# Editing a minibinder against a primase-associated domain

The surface we will look at combines a helical face rich in polar side chains, a neighbouring strand and loop bearing positive charges, and a tail where acidic and hydrophobic residues mingle. It belongs to a DNA primase/nucleoside triphosphatase C-terminal domain-containing protein, of which our sequence may be a single domain. Every structure and outcome here was computed, and none was measured.

The target sequence: MQKAIAEYRAQNDWFGHFLEDKCELGASFRESSSSLYQAYRNYCIDTNEYIRSTTDFYSALENAGFKRINPKGKRFFAGLQLKTDDGDFEEFLG

The starting minibinder, 89 residues long: SNMSPLEKIKIMIRITARKNHVAALNFARFLKRQAEKYGKSAYGRLARRIGERLEDLLEELYGDEDGEEDEEEEARKLKKIDDFVDSLQ

Predicted complex (target, then binder):
Amino acid sequence: MQKAIAEYRAQNDWFGHFLEDKCELGASFRESSSSLYQAYRNYCIDTNEYIRSTTDFYSALENAGFKRINPKGKRFFAGLQLKTDDGDFEEFLG
Amino acid sequence: SNMSPLEKIKIMIRITARKNHVAALNFARFLKRQAEKYGKSAYGRLARRIGERLEDLLEELYGDEDGEEDEEEEARKLKKIDDFVDSLQ
């Protein structure tokens, strides 16, 4: 798994960069497909990168080993979640 | 600075929801982490209650939505979030 991820990143920088910068990996994590794609789009806009289709993005997730799950009919990927930055929220709340 | 924590939370929900739903989701998860940090205090209980309910609402509204959303659909989702905020006490 770890070796395959490293080889994947070397061949497909756009997805590996997103994973590294915006995602946390963990066996107990999950994240909805729509939230992942929106975060990916935001990341592309912020980095001035070409935005791949939902089909290409979700295929990249599957190829990296993240499994689709459908709790209550909603589509998630298991094994990751989006990172968050709490600093601005903490400052606003005081 | 004289606003209550509840009033500040309401403002941040509205701001983040209008930015995009991932921003709002990040805030809901932030509130859950605040609840862990502040435990059983009044603020900790408030943060947990709102964070859990907001995350549940966002998953209901923005779950697996692969198609294009039009302005009417987004406005309807924002109204539901605003109604949620208005219901908080």

At the start, the binder's first two helices covered the target's tail around Phe89, Phe92 and Leu93. The second helix also reached target Ser35 and Gln38, while the third helix and the following loop lay by target Lys74, Arg75 and Phe76. A script chose the edits, and each step was compared with the working design, meaning the best so far. Edited positions always belong to the binder.

## Glu60His/Glu65Gln

Glu60His/Glu65Gln scored level with the starting design, which stayed in place. Glu60, in the third helix, had formed a salt bridge and a backbone hydrogen bond with target Lys74, while loop residue Glu65 grazed target Ser34. The variant could not be placed reliably, so its contacts offered no explanation.

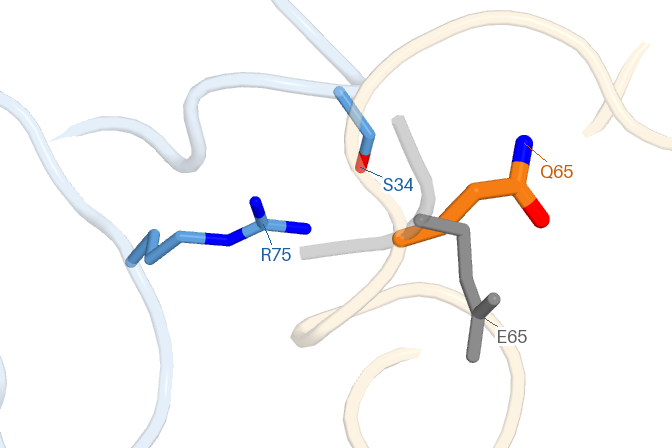
Glu65Gln near target Ser34 and Arg75, with the old side chain gray, the new one orange and target residues blue. Throughout, dashed lines are the polar contacts of just the one model drawn; a bond that most other predictions lack is treated as absent in the text.

## Phe27Tyr

With Phe27Tyr, the modelled interface neither improved nor deteriorated, and the edit was set aside. This second-helix ring had rested against target Phe89. Tyrosine keeps the ring and adds a hydroxyl, but its position was too uncertain to say whether that packing survived.

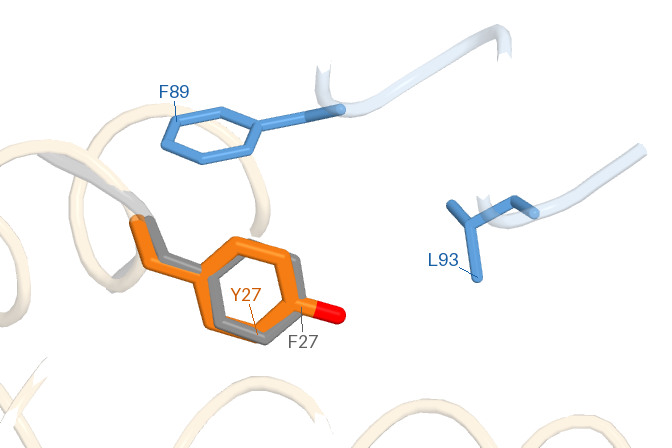
Phe27Tyr beside target Phe89 and Leu93.

## Met12Pro/Arg29Leu

Met12Pro/Arg29Leu underperformed in silico and was dropped. Met12, in the first helix, had lain against target Phe89 and Phe92, and Arg29, in the second, had paired with target Glu31. Proline tends to break helices and leucine cannot form a salt bridge, so either might have contributed. No dependable binding geometry emerged.

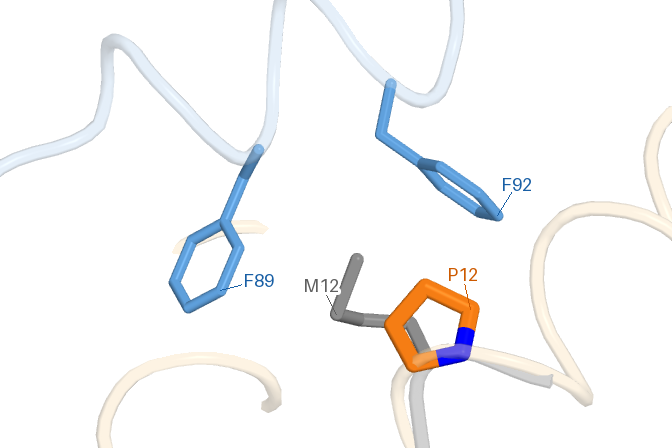
Met12Pro near target Phe89 and Phe92, with the variant laid onto the earlier design's pose.

## Glu65Thr

Glu65Thr scored far above the starting design and became the working design. Like the glutamate, threonine only skimmed the target, now at Ser33 and Arg75 as well as Ser34. Elsewhere, binder Asn20 settled against target Gln38 and binder Lys37 paired with target Glu90. At target Thr84, binder Arg33 traded a hydrogen bond for packing, and binder Asn26 lost contact. Perhaps the short, branched side chain steadied the loop, though its own contacts hardly explained so large a gain.

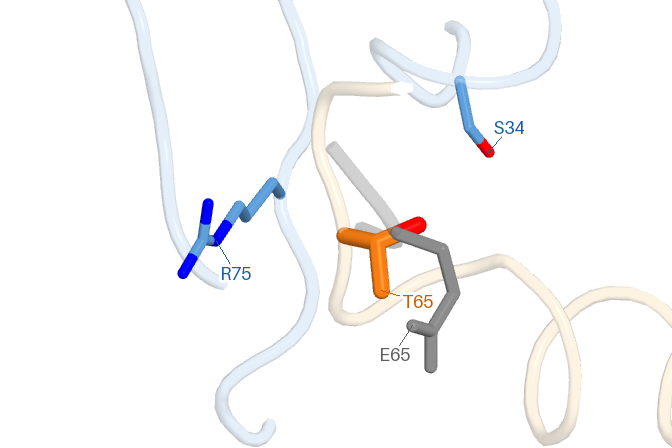
Glu65Thr near target Ser34 and Arg75.

## His21Arg/Val22Thr

His21Arg/Val22Thr was expected to reduce affinity sharply and was discarded. Both residues sat at the start of the second helix, against target Ser35 and Gln38. His21 also touched target Ser34 and hydrogen-bonded to Ser35. The variant had no trustworthy placement, and the effects of a longer, charged residue and a newly polar one could not be separated.

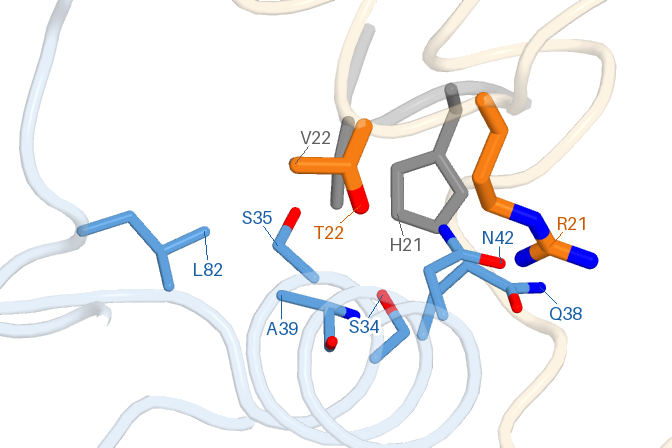
His21Arg/Val22Thr among target Ser34, Ser35, Gln38 and Ala39.

## Glu68Gln

Glu68Gln scored below the working design and was not kept. The loop glutamate had packed against target Arg41 and formed a salt bridge with it, whereas glutamine managed only a hydrogen bond. Since the two are nearly the same shape, the negative charge was probably what mattered.

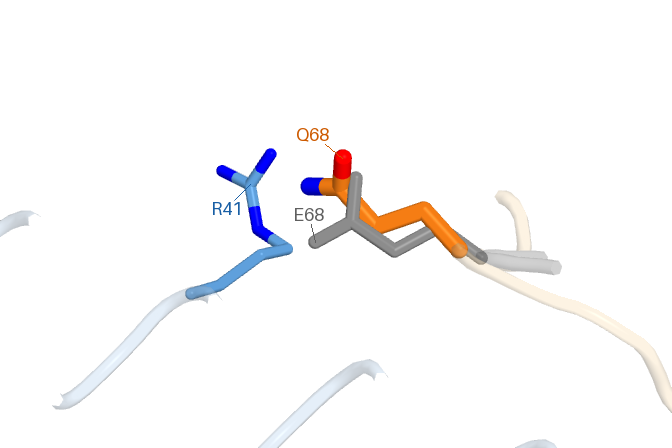
Glu68Gln facing target Arg41.

## His21Gln

The modelled interface deteriorated with His21Gln, so histidine stayed. Glutamine hydrogen-bonded to target Ser34 and Ser35 and still leaned on Ser34 and Gln38, but lost the packing against Ser35. New contacts from binder Val22 and Arg33 did not compensate. The flat, rigid ring may have fitted better than a flexible amide, despite the added hydrogen bonding.

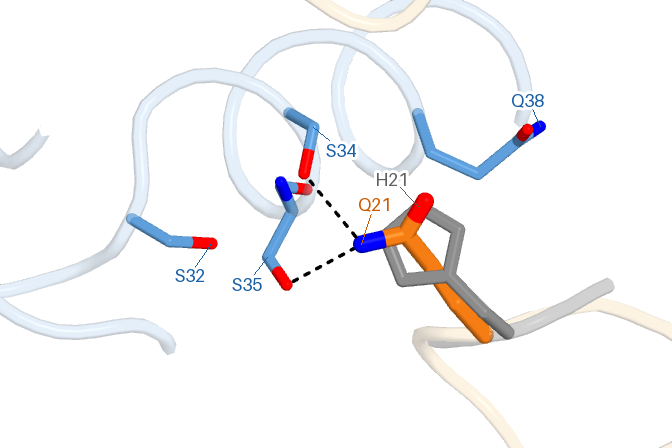
His21Gln beside target Ser34, Ser35 and Gln38.

## Glu59Leu/Asp64Asn

Glu59Leu/Asp64Asn outperformed the working design in silico and replaced it. In the third helix, Glu59 had rested on target Phe76, and leucine reached Lys74 as well, plausibly suiting both the ring and the lysine's hydrocarbon stem. Loop position 64 brushed target Gly73, Lys74 and Arg75 before and after. Binder Glu60 lost its backbone hydrogen bond to Lys74. This step alone could not divide the credit between the edits.

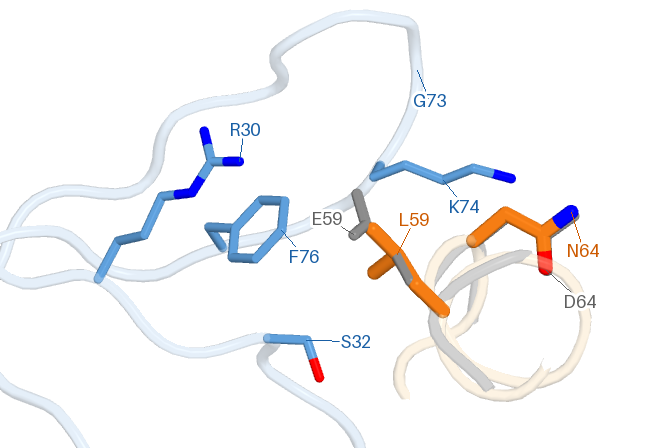
Glu59Leu/Asp64Asn near target Gly73, Lys74 and Phe76.

## Asn64Asp

Asn64Asp, which restored the aspartate while keeping Leu59, scored far below the working design and was rejected. Aspartate made a backbone hydrogen bond to target Arg75, and binder contacts with target Thr84 returned. However, binder Asn20, His21 and Lys37 lost contacts with target Gln38, Ser34 and Glu90, respectively. So asparagine mattered, at least alongside Leu59. Even near positive target residues, another charge may have unsettled this already acidic binder loop.

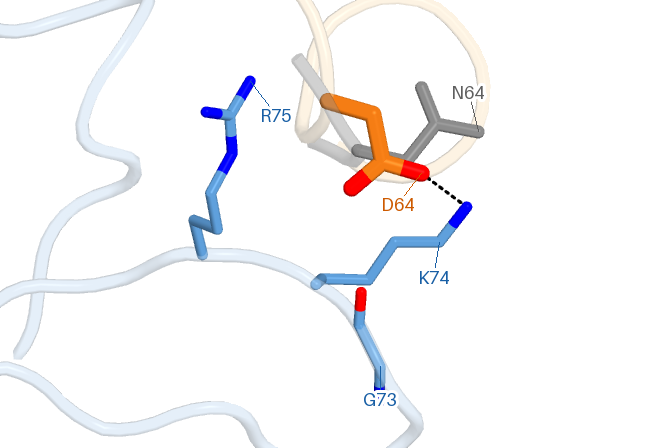
Asn64Asp near target Gly73, Lys74 and Arg75.

## Phe30Gln/Leu59Phe

Under Phe30Gln/Leu59Phe the modelled interface deteriorated badly, and neither edit was retained. Phe30, in the second helix, had nestled among target Asp86, Phe89, Glu90 and Leu93. Glutamine kept only Phe89 and hydrogen-bonded to the backbone of target Asp85. Phe59 held target Phe76 but lost Lys74. The binder's first helix also shed packing against target Phe89 and Phe92, suggesting a loosened hydrophobic cluster, though neither edit was tested alone.

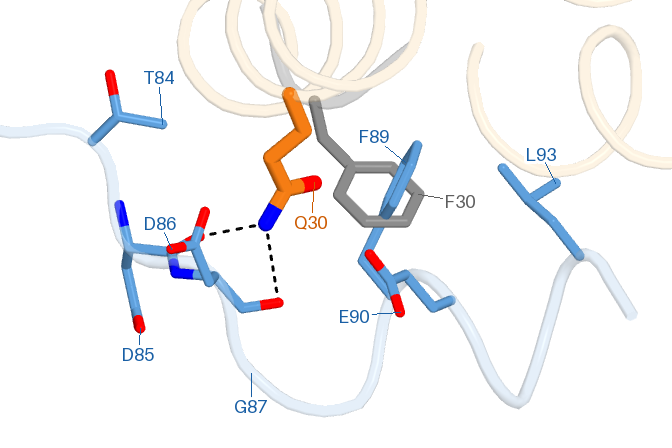
Phe30Gln among target Asp85, Asp86, Phe89, Glu90 and Leu93.

## Arg29Leu

On its own, Arg29Leu was expected to reduce affinity greatly, so arginine remained. The edit removed the charge that had paired with target Glu31, and the prediction no longer settled on a clear arrangement. That salt bridge may have helped to position the binder.

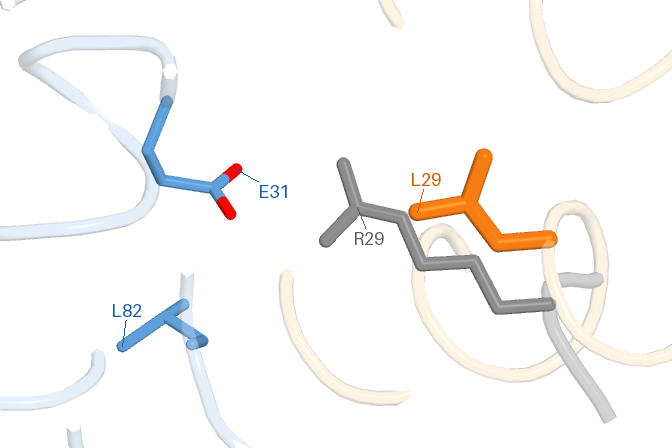
Arg29Leu near target Glu31 and Leu82.

## Phe30Met

Phe30Met underperformed in silico and was left behind. Methionine still touched target Asp86, Phe89 and Leu93, but no longer Glu90. Among other shifts, binder Ile11 left target Phe92, and binder Lys8 lost its hydrogen bond to the target backbone. A flexible hydrophobic chain apparently made an incomplete substitute for a broad ring.

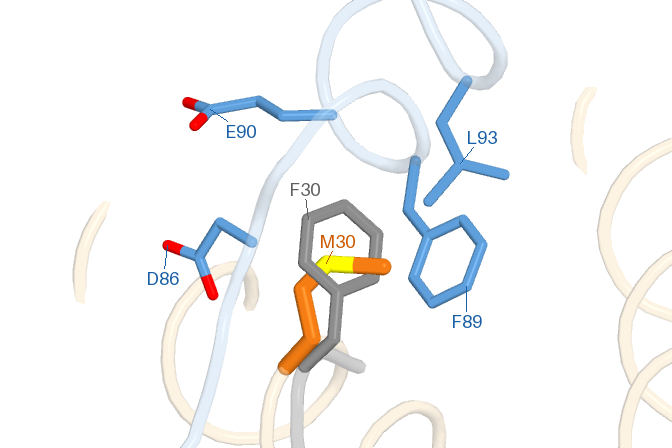
Phe30Met among target Asp86, Phe89, Glu90 and Leu93.

## Tyr43Glu/Glu60Tyr

Tyr43Glu/Glu60Tyr scored far below the working design and went no further. These third-helix residues had made only glancing contact, Tyr43 with target Leu93 and Glu60 with target Lys74. The variant's placement was unreliable, and such light contacts did not explain the loss. A charge near the hydrophobic tail was one possible cause.

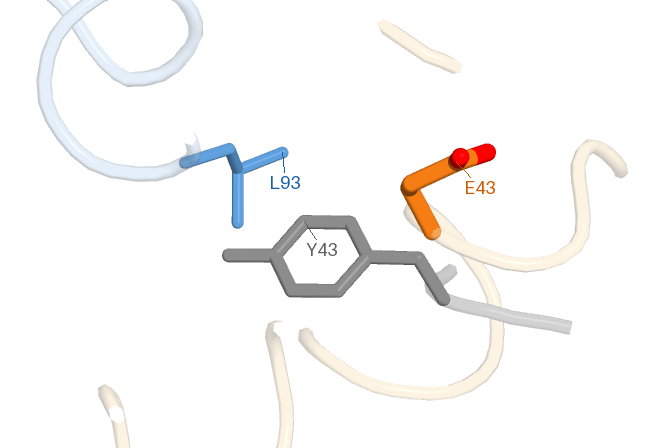
Tyr43Glu near target Leu93.

## Phe30Leu/Gly63Lys

Phe30Leu/Gly63Lys underperformed by a wide margin in silico and was abandoned, with no convincing model of the complex. Leucine offered less surface than the ring that had lain by target Phe89 and Leu93. Loop residue Gly63 had shared a backbone hydrogen bond with target Arg75, where lysine would add bulk and a like charge. Either edit could have been responsible.

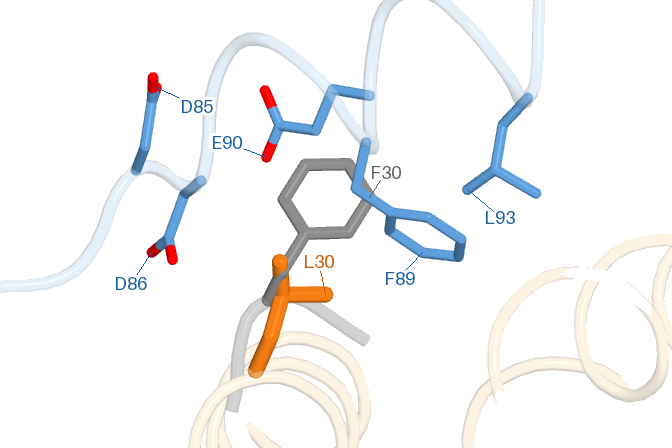
Phe30Leu among target Asp86, Phe89, Glu90 and Leu93.

## Ala24Val

Ala24Val was expected to enhance affinity and was carried forward. Neither residue at this second-helix position made lasting contact with the target. However, binder Val22 gained packing against target Ala39, and the backbone of binder Thr65 hydrogen-bonded to target Ser33. The larger side chain may have acted indirectly, by adjusting the binder's own packing.

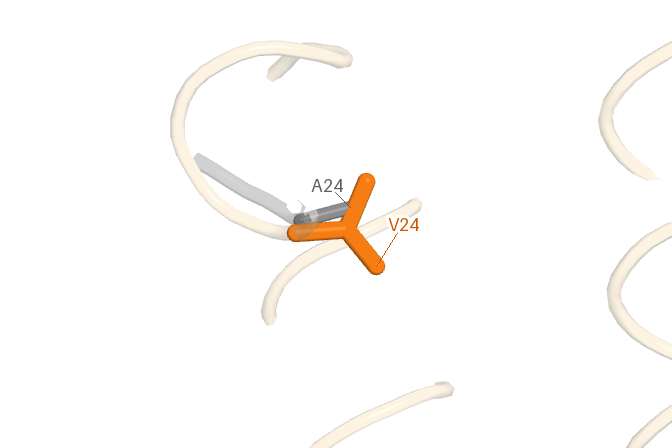
Ala24Val, with no target residue close enough to be drawn.

## Lys8Phe

The modelled interface deteriorated severely with Lys8Phe, and the edit was declined. Lys8, in the first helix, had lain along target Phe92 and Leu93 and hydrogen-bonded to the Leu93 backbone. Phenylalanine kept the packing but lost that bond. Binder Ile11, Thr16 and Lys37 also lost contacts with the target's tail, so the ring may have displaced its neighbours.

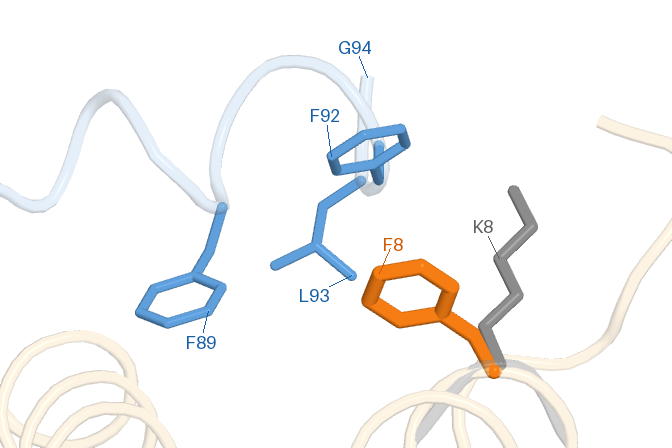
Lys8Phe near target Phe89, Phe92 and Leu93.

## Lys8Ser

Lys8Ser scored below the working design, and lysine was retained. Serine hardly reached target Phe92 and Leu93, and the hydrogen bond was again missing. Together, the two substitutions suggested that this site suited a long stem with a hydrogen-bond donor at its tip.

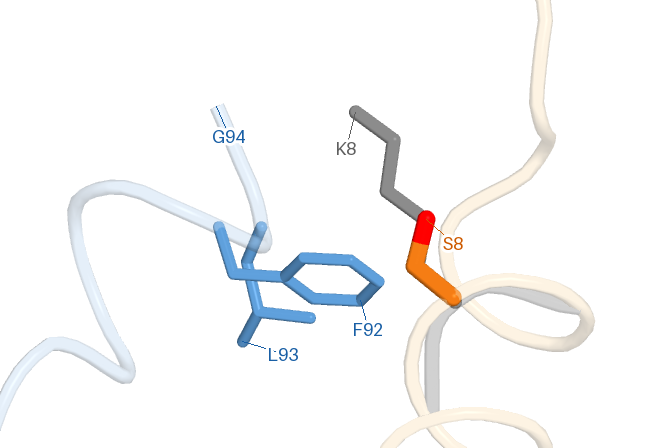
Lys8Ser near target Phe92, Leu93 and Gly94.

## Leu25Thr

Leu25Thr was expected to reduce affinity substantially and was not adopted. This second-helix leucine had only skirted target Glu31 and Ser35, and threonine brushed Ser35 alone. Binder Asn20 lost its contacts with target Gln38 and Asn42, while the hydrogen bond from binder His21 moved from target Ser35 to the Ser34 backbone. Smaller and less suited to helices, threonine may have disturbed this whole segment.

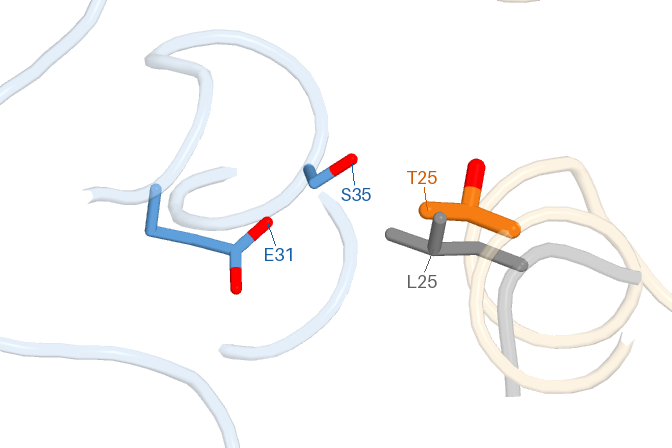
Leu25Thr near target Glu31 and Ser35.

## Val22Thr

Val22Thr alone scored far below the working design and was turned down. Valine had fitted against target Ser35, Gln38 and Ala39, whereas the variant could not be positioned with confidence. Threonine has almost the same shape but swaps a methyl for a hydroxyl, so this spot probably needed a nonpolar group.

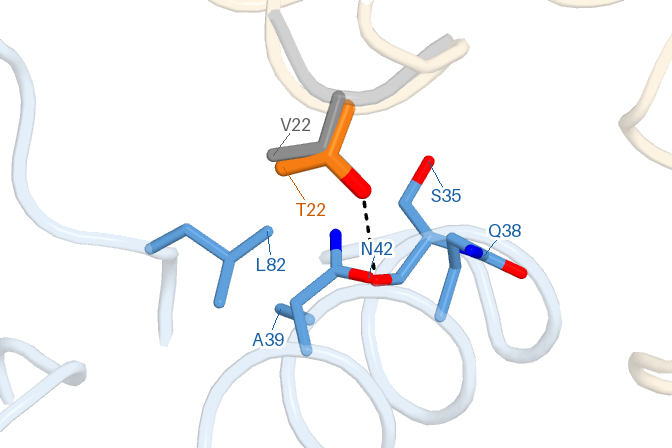
Val22Thr near target Ser35, Gln38 and Ala39.

## The resulting design

The best design overall carried Ala24Val/Glu59Leu/Asp64Asn/Glu65Thr. It scored far above the start, and its interface was predicted with confidence.

Its sequence: SNMSPLEKIKIMIRITARKNHVAVLNFARFLKRQAEKYGKSAYGRLARRIGERLEDLLLELYGNTDGEEDEEEEARKLKKIDDFVDSLQ

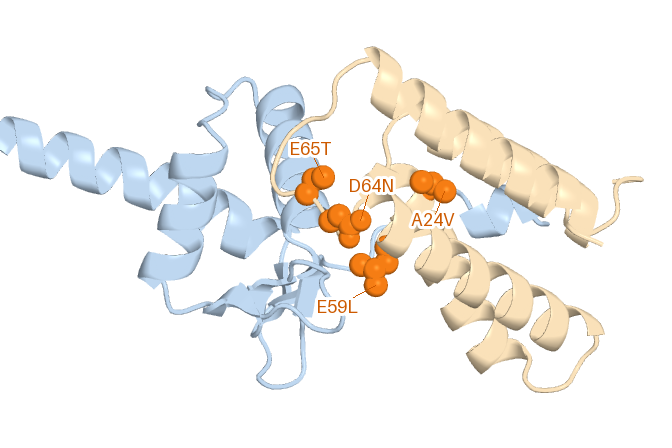
The whole final complex, with the target pale blue, the binder pale orange and side chains that differ from the start as orange spheres.

## What this target wants from a binder

At the target's tail, around Phe89, Phe92 and Leu93, the predictions favored an aromatic ring at binder position 30 and a lysine at 8 that could both pack and hydrogen-bond. Binder Ile11, Met12, Thr16 and Phe27 completed that patch. Methionine at 30 and phenylalanine at 8 showed that hydrophobicity alone was not enough.

Against target Ser35 and Gln38, the models preferred binder His21 and nonpolar Val22, supported by Val24 and Leu25. They also favored specific charge pairs, binder Arg29 with target Glu31 and binder Glu68 with target Arg41. Further salt bridges, never tested alone, joined binder Arg33, Lys37 and Asp66 to target Asp86, Glu90 and Arg75, respectively.

Along the target's basic loop, the predictions favored neutral Asn64 and Thr65 in the binder, with Leu59 against target Lys74 and Phe76. They argued against restoring the acids at binder positions 64 and 65, putting threonine at 22 or 25, or removing the charges at 29 and 68. They also cautioned against treating a residue as free to change just because it scarcely touched the target.